# Designing a nanobody against GatD

The surface this nanobody covers is made mostly of loops, bordered by helical residues and a strand, and it mixes proline and aromatic rings with charged side chains. It belongs to GatD, the glutamine-hydrolyzing subunit of bacterial lipid II isoglutaminyl synthase. Every structure and every effect on binding described here is a computed estimate, not a measurement.

Target sequence: MRKIKICHLYPDAMNLYGDVGNIIAIKKRCEWRGFECEIIDVKVGDRVNFNDVDIIFMGGGQDRGQMTVAKDLVKKGKQIREAVESDMAVLTICGGYQLFGKYFKTTEGEEIPGIGIFDAFTEASNQRMIGNVLVDCRRTTSHWSNMHKFSLLEKMHASLVGFENHSGKTILGPAAYPLGHVIKGYGNDGKGTLEGCQYRNAFGTYLHGSLLPKNPWFADHLIILGLRHRYGSDFELPELNDDIEIMAHNAARDRVYTARVDHI

Starting nanobody (VHH) sequence: QWQLVESGGGLVQAGGSLRLSCTASGFSISRKTMGWYRQTAGNEREWVAFINEVGYTKYADSVKGRFTISRDNAKNTVYLQMNSLKPEDTAVYYCATLFGTADNVDSWGQGTPVTVSS

Predicted complex (target, then binder):
Amino acid sequence: MRKIKICHLYPDAMNLYGDVGNIIAIKKRCEWRGFECEIIDVKVGDRVNFNDVDIIFMGGGQDRGQMTVAKDLVKKGKQIREAVESDMAVLTICGGYQLFGKYFKTTEGEEIPGIGIFDAFTEASNQRMIGNVLVDCRRTTSHWSNMHKFSLLEKMHASLVGFENHSGKTILGPAAYPLGHVIKGYGNDGKGTLEGCQYRNAFGTYLHGSLLPKNPWFADHLIILGLRHRYGSDFELPELNDDIEIMAHNAARDRVYTARVDHI
Amino acid sequence: QWQLVESGGGLVQAGGSLRLSCTASGFSISRKTMGWYRQTAGNEREWVAFINEVGYTKYADSVKGRFTISRDNAKNTVYLQMNSLKPEDTAVYYCATLFGTADNVDSWGQGTPVTVSS
Repeated sequence: MRKIKICHLYPDAMNLYGDVGNIIAIKKRCEWRGFECEIIDVKVGDRVNFNDVDIIFMGGGQDRGQMTVAKDLVKKGKQIREAVESDMAVLTICGGYQLFGKYFKTTEGEEIPGIGIFDAFTEASNQRMIGNVLVDCRRTTSHWSNMHKFSLLEKMHASLVGFENHSGKTILGPAAYPLGHVIKGYGNDGKGTLEGCQYRNAFGTYLHGSLLPKNPWFADHLIILGLRHRYGSDFELPELNDDIEIMAHNAARDRVYTARVDHI
Repeated sequence: QWQLVESGGGLVQAGGSLRLSCTASGFSISRKTMGWYRQTAGNEREWVAFINEVGYTKYADSVKGRFTISRDNAKNTVYLQMNSLKPEDTAVYYCATLFGTADNVDSWGQGTPVTVSS
């Protein structure tokens, strides 16, 4: 039986807003296709061999224990960088996204070191960036269509719908690739321009909701990256019947575009 | 051994164009993120443009719309097309391979000087 192995980093400490729902979405979409999906939980102090891992996931967290998580993550930084350079798929949400950058600067001026996968840094702010988010990923995903071709990405217009709740502002450096352009919401730095970050097959975003259940084209992107990492670049992902998911996603997306026109 | 060699620099009048080339030997650029940096006397190197393995590009604000980075993996070469040159573009231009972040350069070229006269 074909399988995929997911490393869930810090599942207890970094599970704000039910980010575990992203793991559940990947697992269910694999199982619906007849693939086995194994989840490996990695807590503070655990050792892990990333050589037998296909996807890394890290959710968002609150301030409690965040320094302890950051210190432990730095110890794994070299292995994670080597895995990313070898095309390991990674999804990081909110606090996880911040720690995959260069550092997080607190309101007191203290820098919490990250692992530097993304050419980005984050600063705490007094602005609470909260609300529904729509992100247009067409510019970013145009590079992906040569990797695998499935109709779900096109039917959902490469859009991400979700929810954000953060006061950290992420500033992209010169080597950073945004995940997409903000249509509604605040995004990385609160200016409503760019959201998230990408490096190779590693992704970071502020979108909660959970992200992947609302955006199954992105879940499937991570799945095919993981399967090709394990079984080779010729591996193909069977389609699912996603008619209801497409309708729900596009209804949420289209409401934003209709509202923007009405307000001009 | 592993080497990046820039060429195409020189003297040009303001408003003119130059095309820089960077050819790698000893390794393939096909899976590398490639960048151009520049340096004026007494200052640190600053990034100019970058292109990843799938062709995604990013430019410094000072050159956006005027400079174009491209790659030809078959020739193991990266290019910087510089149009509408200004005297402030005068610098030594360096080709680089990047590892993750722009401040994390794996390899530098030797540099090619560009002078833009007013």

Numbering runs sequentially along each chain, without an antibody scheme. At the start, the binder's CDR2 and framework W47 cover target G173 to P178, with CDR2 also reaching H143 and R200. In CDR1, R31 pairs with target D87, while CDR3 meets target R81, E85, K102, D119, P174 and Y199. Each trial modifies the incumbent, the best design so far, and is judged against it.

1. Is Y56F likely to improve, impair or maintain binding? It is predicted to maintain it. This CDR2 ring rests against target Y177 and P178 with or without its hydroxyl, which suggests that the aromatic surface supplies the useful contact. The starting design remains the incumbent.

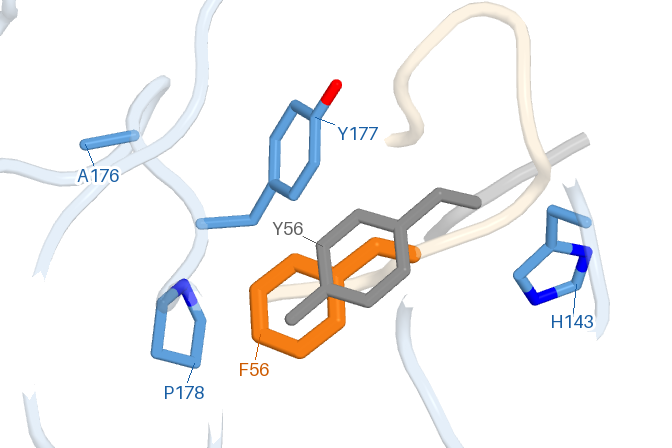
Y56F beside target H143, A176, Y177 and P178, with the old side chain gray, the new one orange and the target's residues blue. Only one of the repeated predictions is pictured each time, with dashes for its possible hydrogen bonds; the text goes by what most predictions agree on, which may be fewer bonds.

2. Is the nanobody a worse binder after F99L? No, it is predicted to bind better. In CDR3, both phenylalanine and leucine lie against R81 and E85 on a target helix. The smaller aliphatic group may fit their side-chain stems more comfortably, though the unchanged partners leave the reason open. F99L is carried forward.

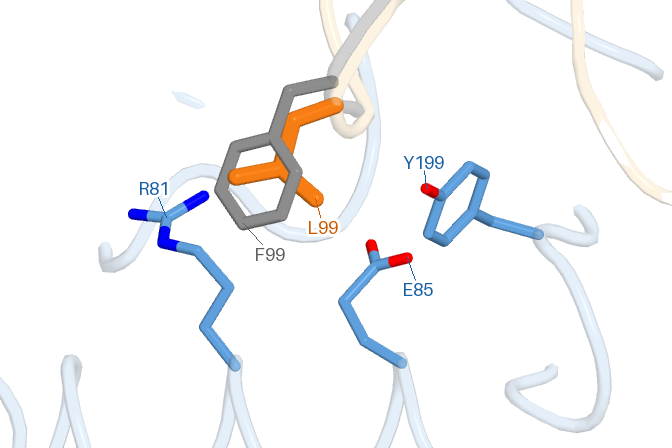
F99L with target R81, E85 and Y199.

3. How does V54N fare against the incumbent? It fares far worse in the prediction. The CDR2 valine sits against target H143 and Y177, whereas the variant cannot be placed reliably on the target. Losing a nonpolar contact with those rings may be costly in this version of the loop. The incumbent stands.

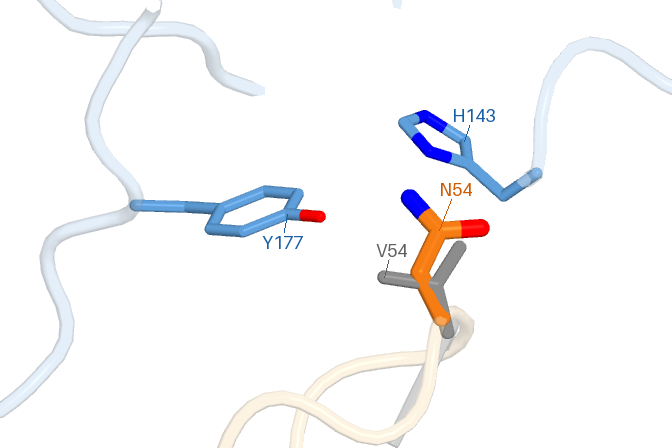
V54N laid onto the earlier design's pose, near target H143 and Y177.

4. Would S28T/V54L/L99F make the binder better? Probably not; predicted binding is worse. Position 28 in CDR1 has no lasting target contact either way. Binder L54 trades valine's packing on target H143 and Y177 for a backbone hydrogen bond to H143, which binder Y56 now also touches. Position 99 still meets target R81 and E85. Undoing the favorable F99L could explain the decline, but the replacements are not separated here, and none is kept.

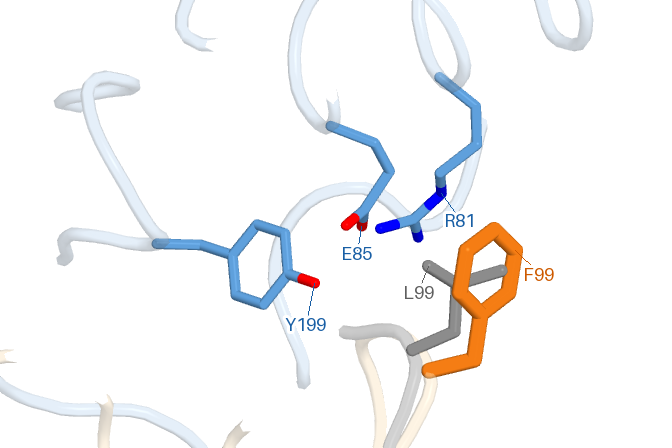
L99F with target R81, E85 and Y199.

5. Which way does binding move with E53T/L99R/T101K? Steeply downward, as modelled. In the incumbent, E53 of CDR2 only grazes target R200, while in CDR3, L99 meets target R81 and E85, and T101 meets target K102 and D119. The variant has no dependable pose. New positive charges near the target's R81 and K102 may be repelled, although no single replacement can be blamed. All are dropped.

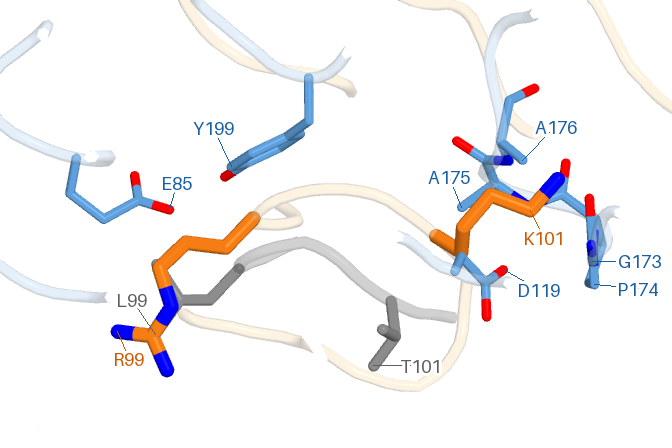
T101K and L99R laid onto the earlier design's pose, with target residues including E85, D119, P174 and Y199.

6. Should L99K/G100F/T101G be expected to improve, impair or maintain binding? It likely impairs predicted binding severely. Binder G100 lies lightly against target I117, D119, A175 and Y199, flanked by the packing of binder L99 and T101. No convincing placement emerges for the variant. A phenyl ring may lack room where glycine sat, and the neighboring replacements remove side chains that packed, but these effects cannot be told apart. The incumbent is retained.

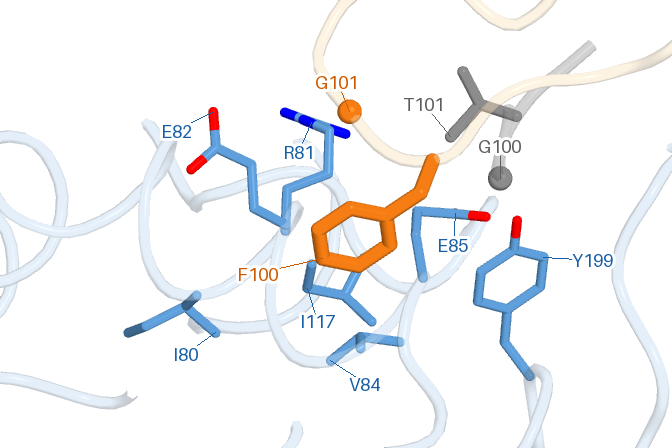
G100F and T101G laid onto the earlier design's pose, with target residues including R81, E85, I117 and Y199.

7. Does F50V leave a worse binder than the incumbent? No, it is expected to bind about the same. F50 in CDR2 covers target P174 and A175. Valine reaches only P174, and binder N52 also stops packing against target Y177. A smaller nonpolar side chain apparently suffices here, but with no gain, F50 stays.

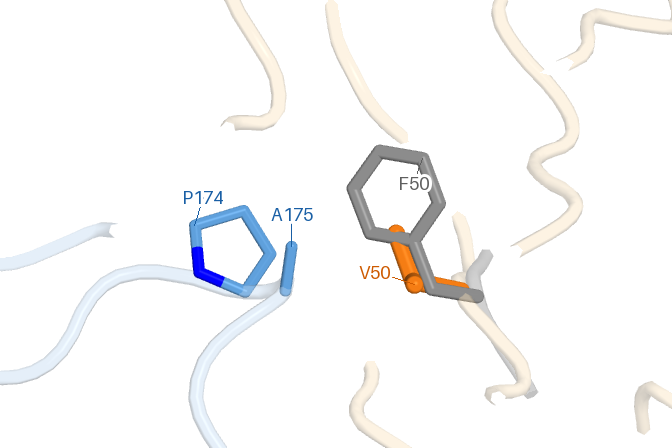
F50V with target P174 and A175.

8. How does V54N/T57V/K58N compare with the incumbent? It is predicted to fare better. Binder N54 gives up valine's contact with target Y177, stays against H143, and hydrogen bonds to both the backbone and side chain of target S145. Binder K58 had bonded to the backbone of target G173 and leaned on P174; N58 bonds to the P174 backbone instead. Position 57 makes no steady contact before or after, and binder E53 now settles against target R200. Since V54N alone was strongly unfavorable, its effect seems to depend on one or both CDR2 companions. All three are carried forward.

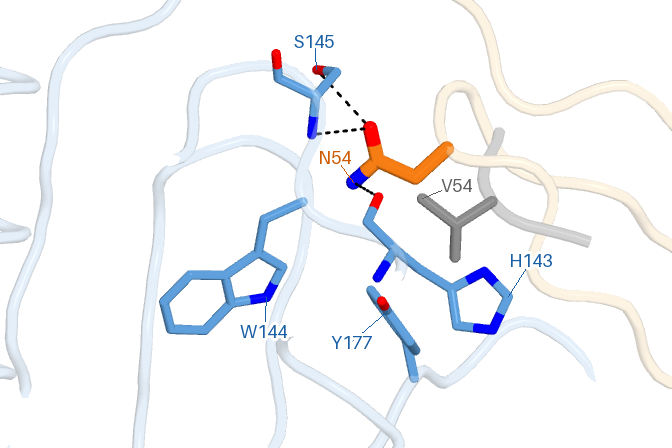
V54N with target H143, W144, S145 and Y177.

9. Would N54F improve the binder? Probably not; it looks far worse in the prediction. Asparagine touches target H143 and bonds to S145, while the phenylalanine variant finds no reliable position. The ring cannot make those side-chain hydrogen bonds and may be too bulky for this spot. N54 stays.

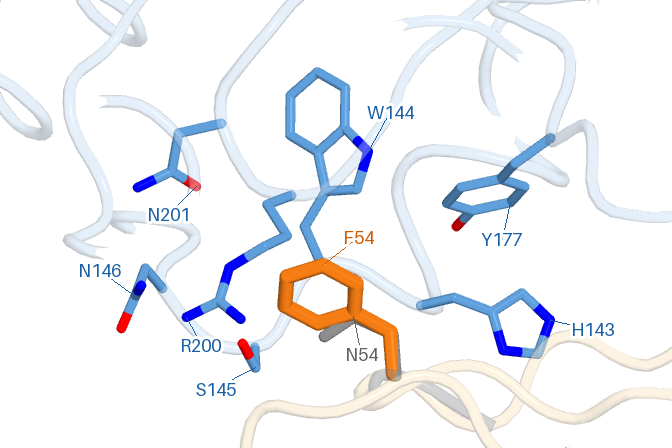
N54F laid onto the earlier design's pose, with target residues including H143, W144, S145 and Y177.

10. In which direction does L98V move binding? Upward, by prediction. Leucine and valine at this CDR3 position both merely brush target A175 and Y199. Elsewhere, binder E53 loses its packing on target R200, and binder N54 loses hydrogen bonding to target S145. The contacts do not explain the gain; perhaps the shorter, branched side chain helps shape CDR3. L98V joins the incumbent.

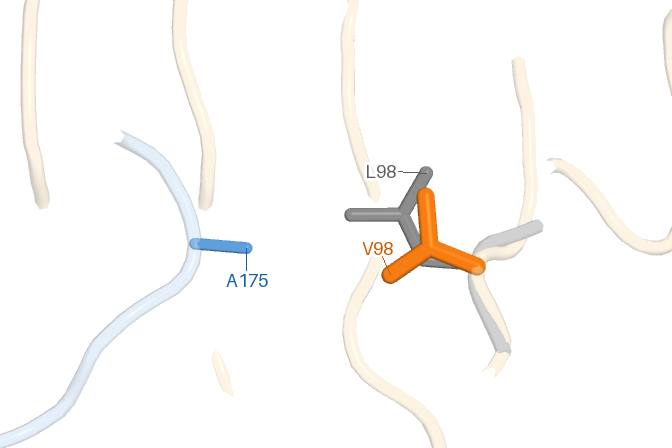
L98V with target A175.

11. Is N54I/N58V/N104W likely to improve, impair or maintain binding? A large impairment is predicted. In the incumbent, N54 touches target H143 and bonds to it through the binder's backbone, N58 bonds to the backbone of target P174, and N104 in CDR3 skims target R81. The variant's placement is uncertain. Exchanging amides for hydrophobic groups plausibly costs polar interactions and adds crowding, though each one's share is unknown. The asparagines remain.

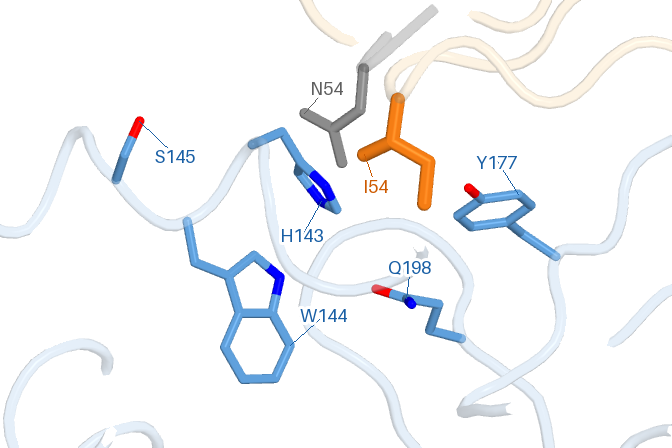
N54I with target H143, W144, S145, Y177 and Q198.

12. Is the binder worse after L99F? Yes, its modelled binding is weaker. Leucine now rests on target E85, while phenylalanine reaches R81 as well. Touching more of the target is thus no guarantee of improvement, and the preference seen in trial 2 holds in this newer background. L99 is retained.

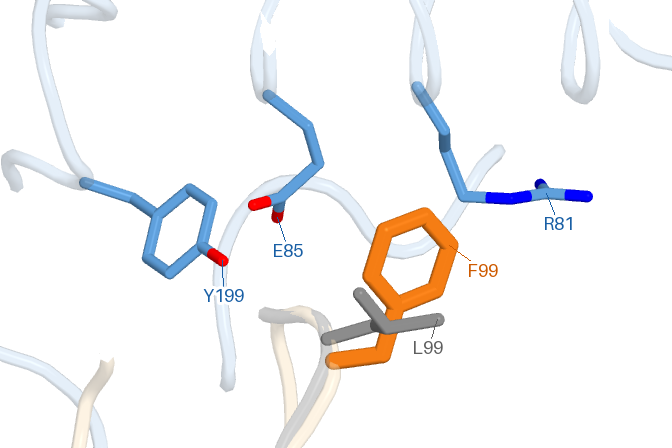
L99F with target R81, E85 and Y199.

13. How does N52D fare relative to the incumbent? Far worse, as computed. This CDR2 asparagine only just reaches target Y177, and aspartate keeps no stable contact. So slight a contact hardly explains so large a loss. A negative charge may be hard to accommodate at the interface, particularly beside the binder's own E53. N52 stays.

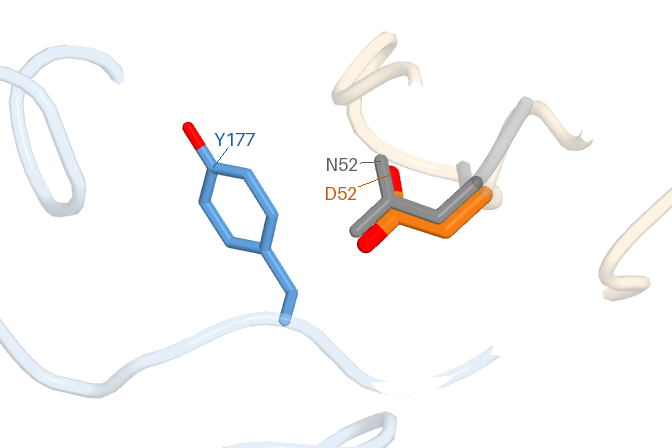
N52D with target Y177.

14. Would N54D make a better binder? Probably not; expected binding is far worse. Asparagine's packing and backbone hydrogen bond with target H143 vanish, and aspartate finds no steady partner. The pose shifts, taking binder L99 off target E85 and binder T101 off target G116. Because the two side chains are similar in size, the new charge or the lost amide donor is the likely cause. The incumbent is unchanged.

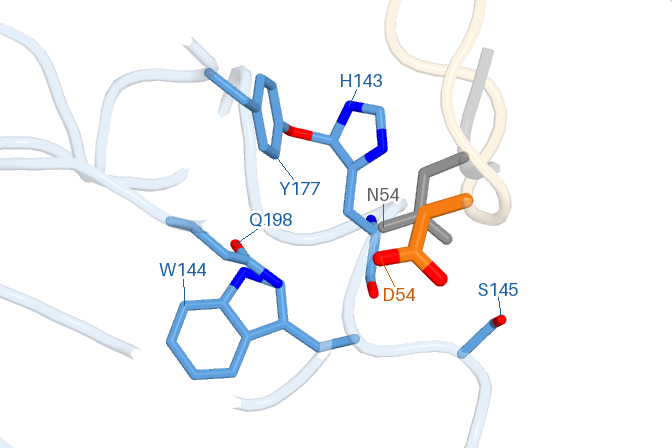
N54D with target H143, W144, S145, Y177 and Q198.

15. Where does binding go with R31H/N54S/N104F? Sharply downward, in the prediction. Binder R31 forms a salt bridge with target D87 and a backbone hydrogen bond to R200, binder N54 holds against target H143, and binder N104 grazes target R81. The variant yields no trustworthy pose. Histidine, shorter and mostly neutral, would struggle to keep the salt bridge, but the other replacements may matter as much. None is adopted.

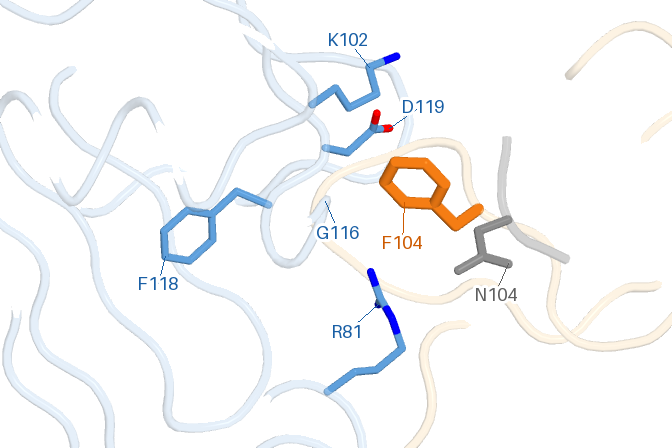
N104F laid onto the earlier design's pose, with target R81, K102, G116, F118 and D119.

16. Does N54M/G55R/T101Q improve, impair or maintain binding? It is predicted to impair it greatly. Binder M54 spreads over target H143, W144 and Q198 but lacks the earlier backbone bond to H143. Position 55 in CDR2 has no steady contact as glycine or arginine. Binder Q101 keeps threonine's packing on target K102, G116 and D119 and adds a hydrogen bond to the G116 backbone. The contacts do not readily explain the loss; replacing glycine may strain CDR2, but that edit is not isolated. The incumbent stands.

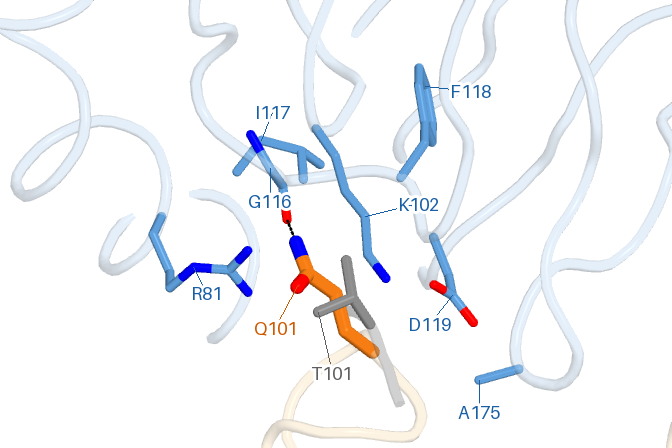
T101Q with target residues including K102, G116, I117 and D119.

The best design overall comes from trial 10. It carries V54N/T57V/K58N/L98V/F99L, has a confidently modelled interface, and is predicted to bind far better than the start.

Final sequence: QWQLVESGGGLVQAGGSLRLSCTASGFSISRKTMGWYRQTAGNEREWVAFINENGYVNYADSVKGRFTISRDNAKNTVYLQMNSLKPEDTAVYYCATVLGTADNVDSWGQGTPVTVSS

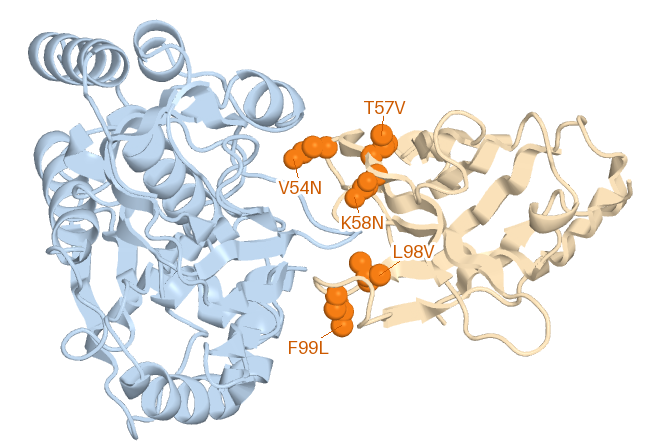
The whole final complex, with the target pale blue, the binder pale orange and the side chains that differ from the start shown as orange spheres.

The predictions favor a binder that covers the target's proline-bearing loop with nonpolar surface: W47 and F50 on target P174, and an aromatic residue at 56 on target Y177 and P178. Valine at 50 and phenylalanine at 56 are each tolerated. Around this patch they favor neutral asparagines, with binder N52 near target Y177, N54 at target H143 and N58 at the P174 backbone. N54 is favored together with V57 and N58, and not as a lone replacement.

In CDR3, the predictions prefer valine to leucine at 98, and leucine to phenylalanine at 99, against target E85. Small G100 and A102 offer their backbones to target Y199 and D119, with T101 packed between them. Salt bridges link binder R31 to target D87 and binder D103 to target K102, although neither is tested alone.

The clearest things to avoid are aspartate at binder 52 or 54 and phenylalanine at 54 or 99. Combinations that bring positive charge or bulk into positions 99 to 101, or aromatic rings to 104, are also disfavored, though the individual culprits remain uncertain.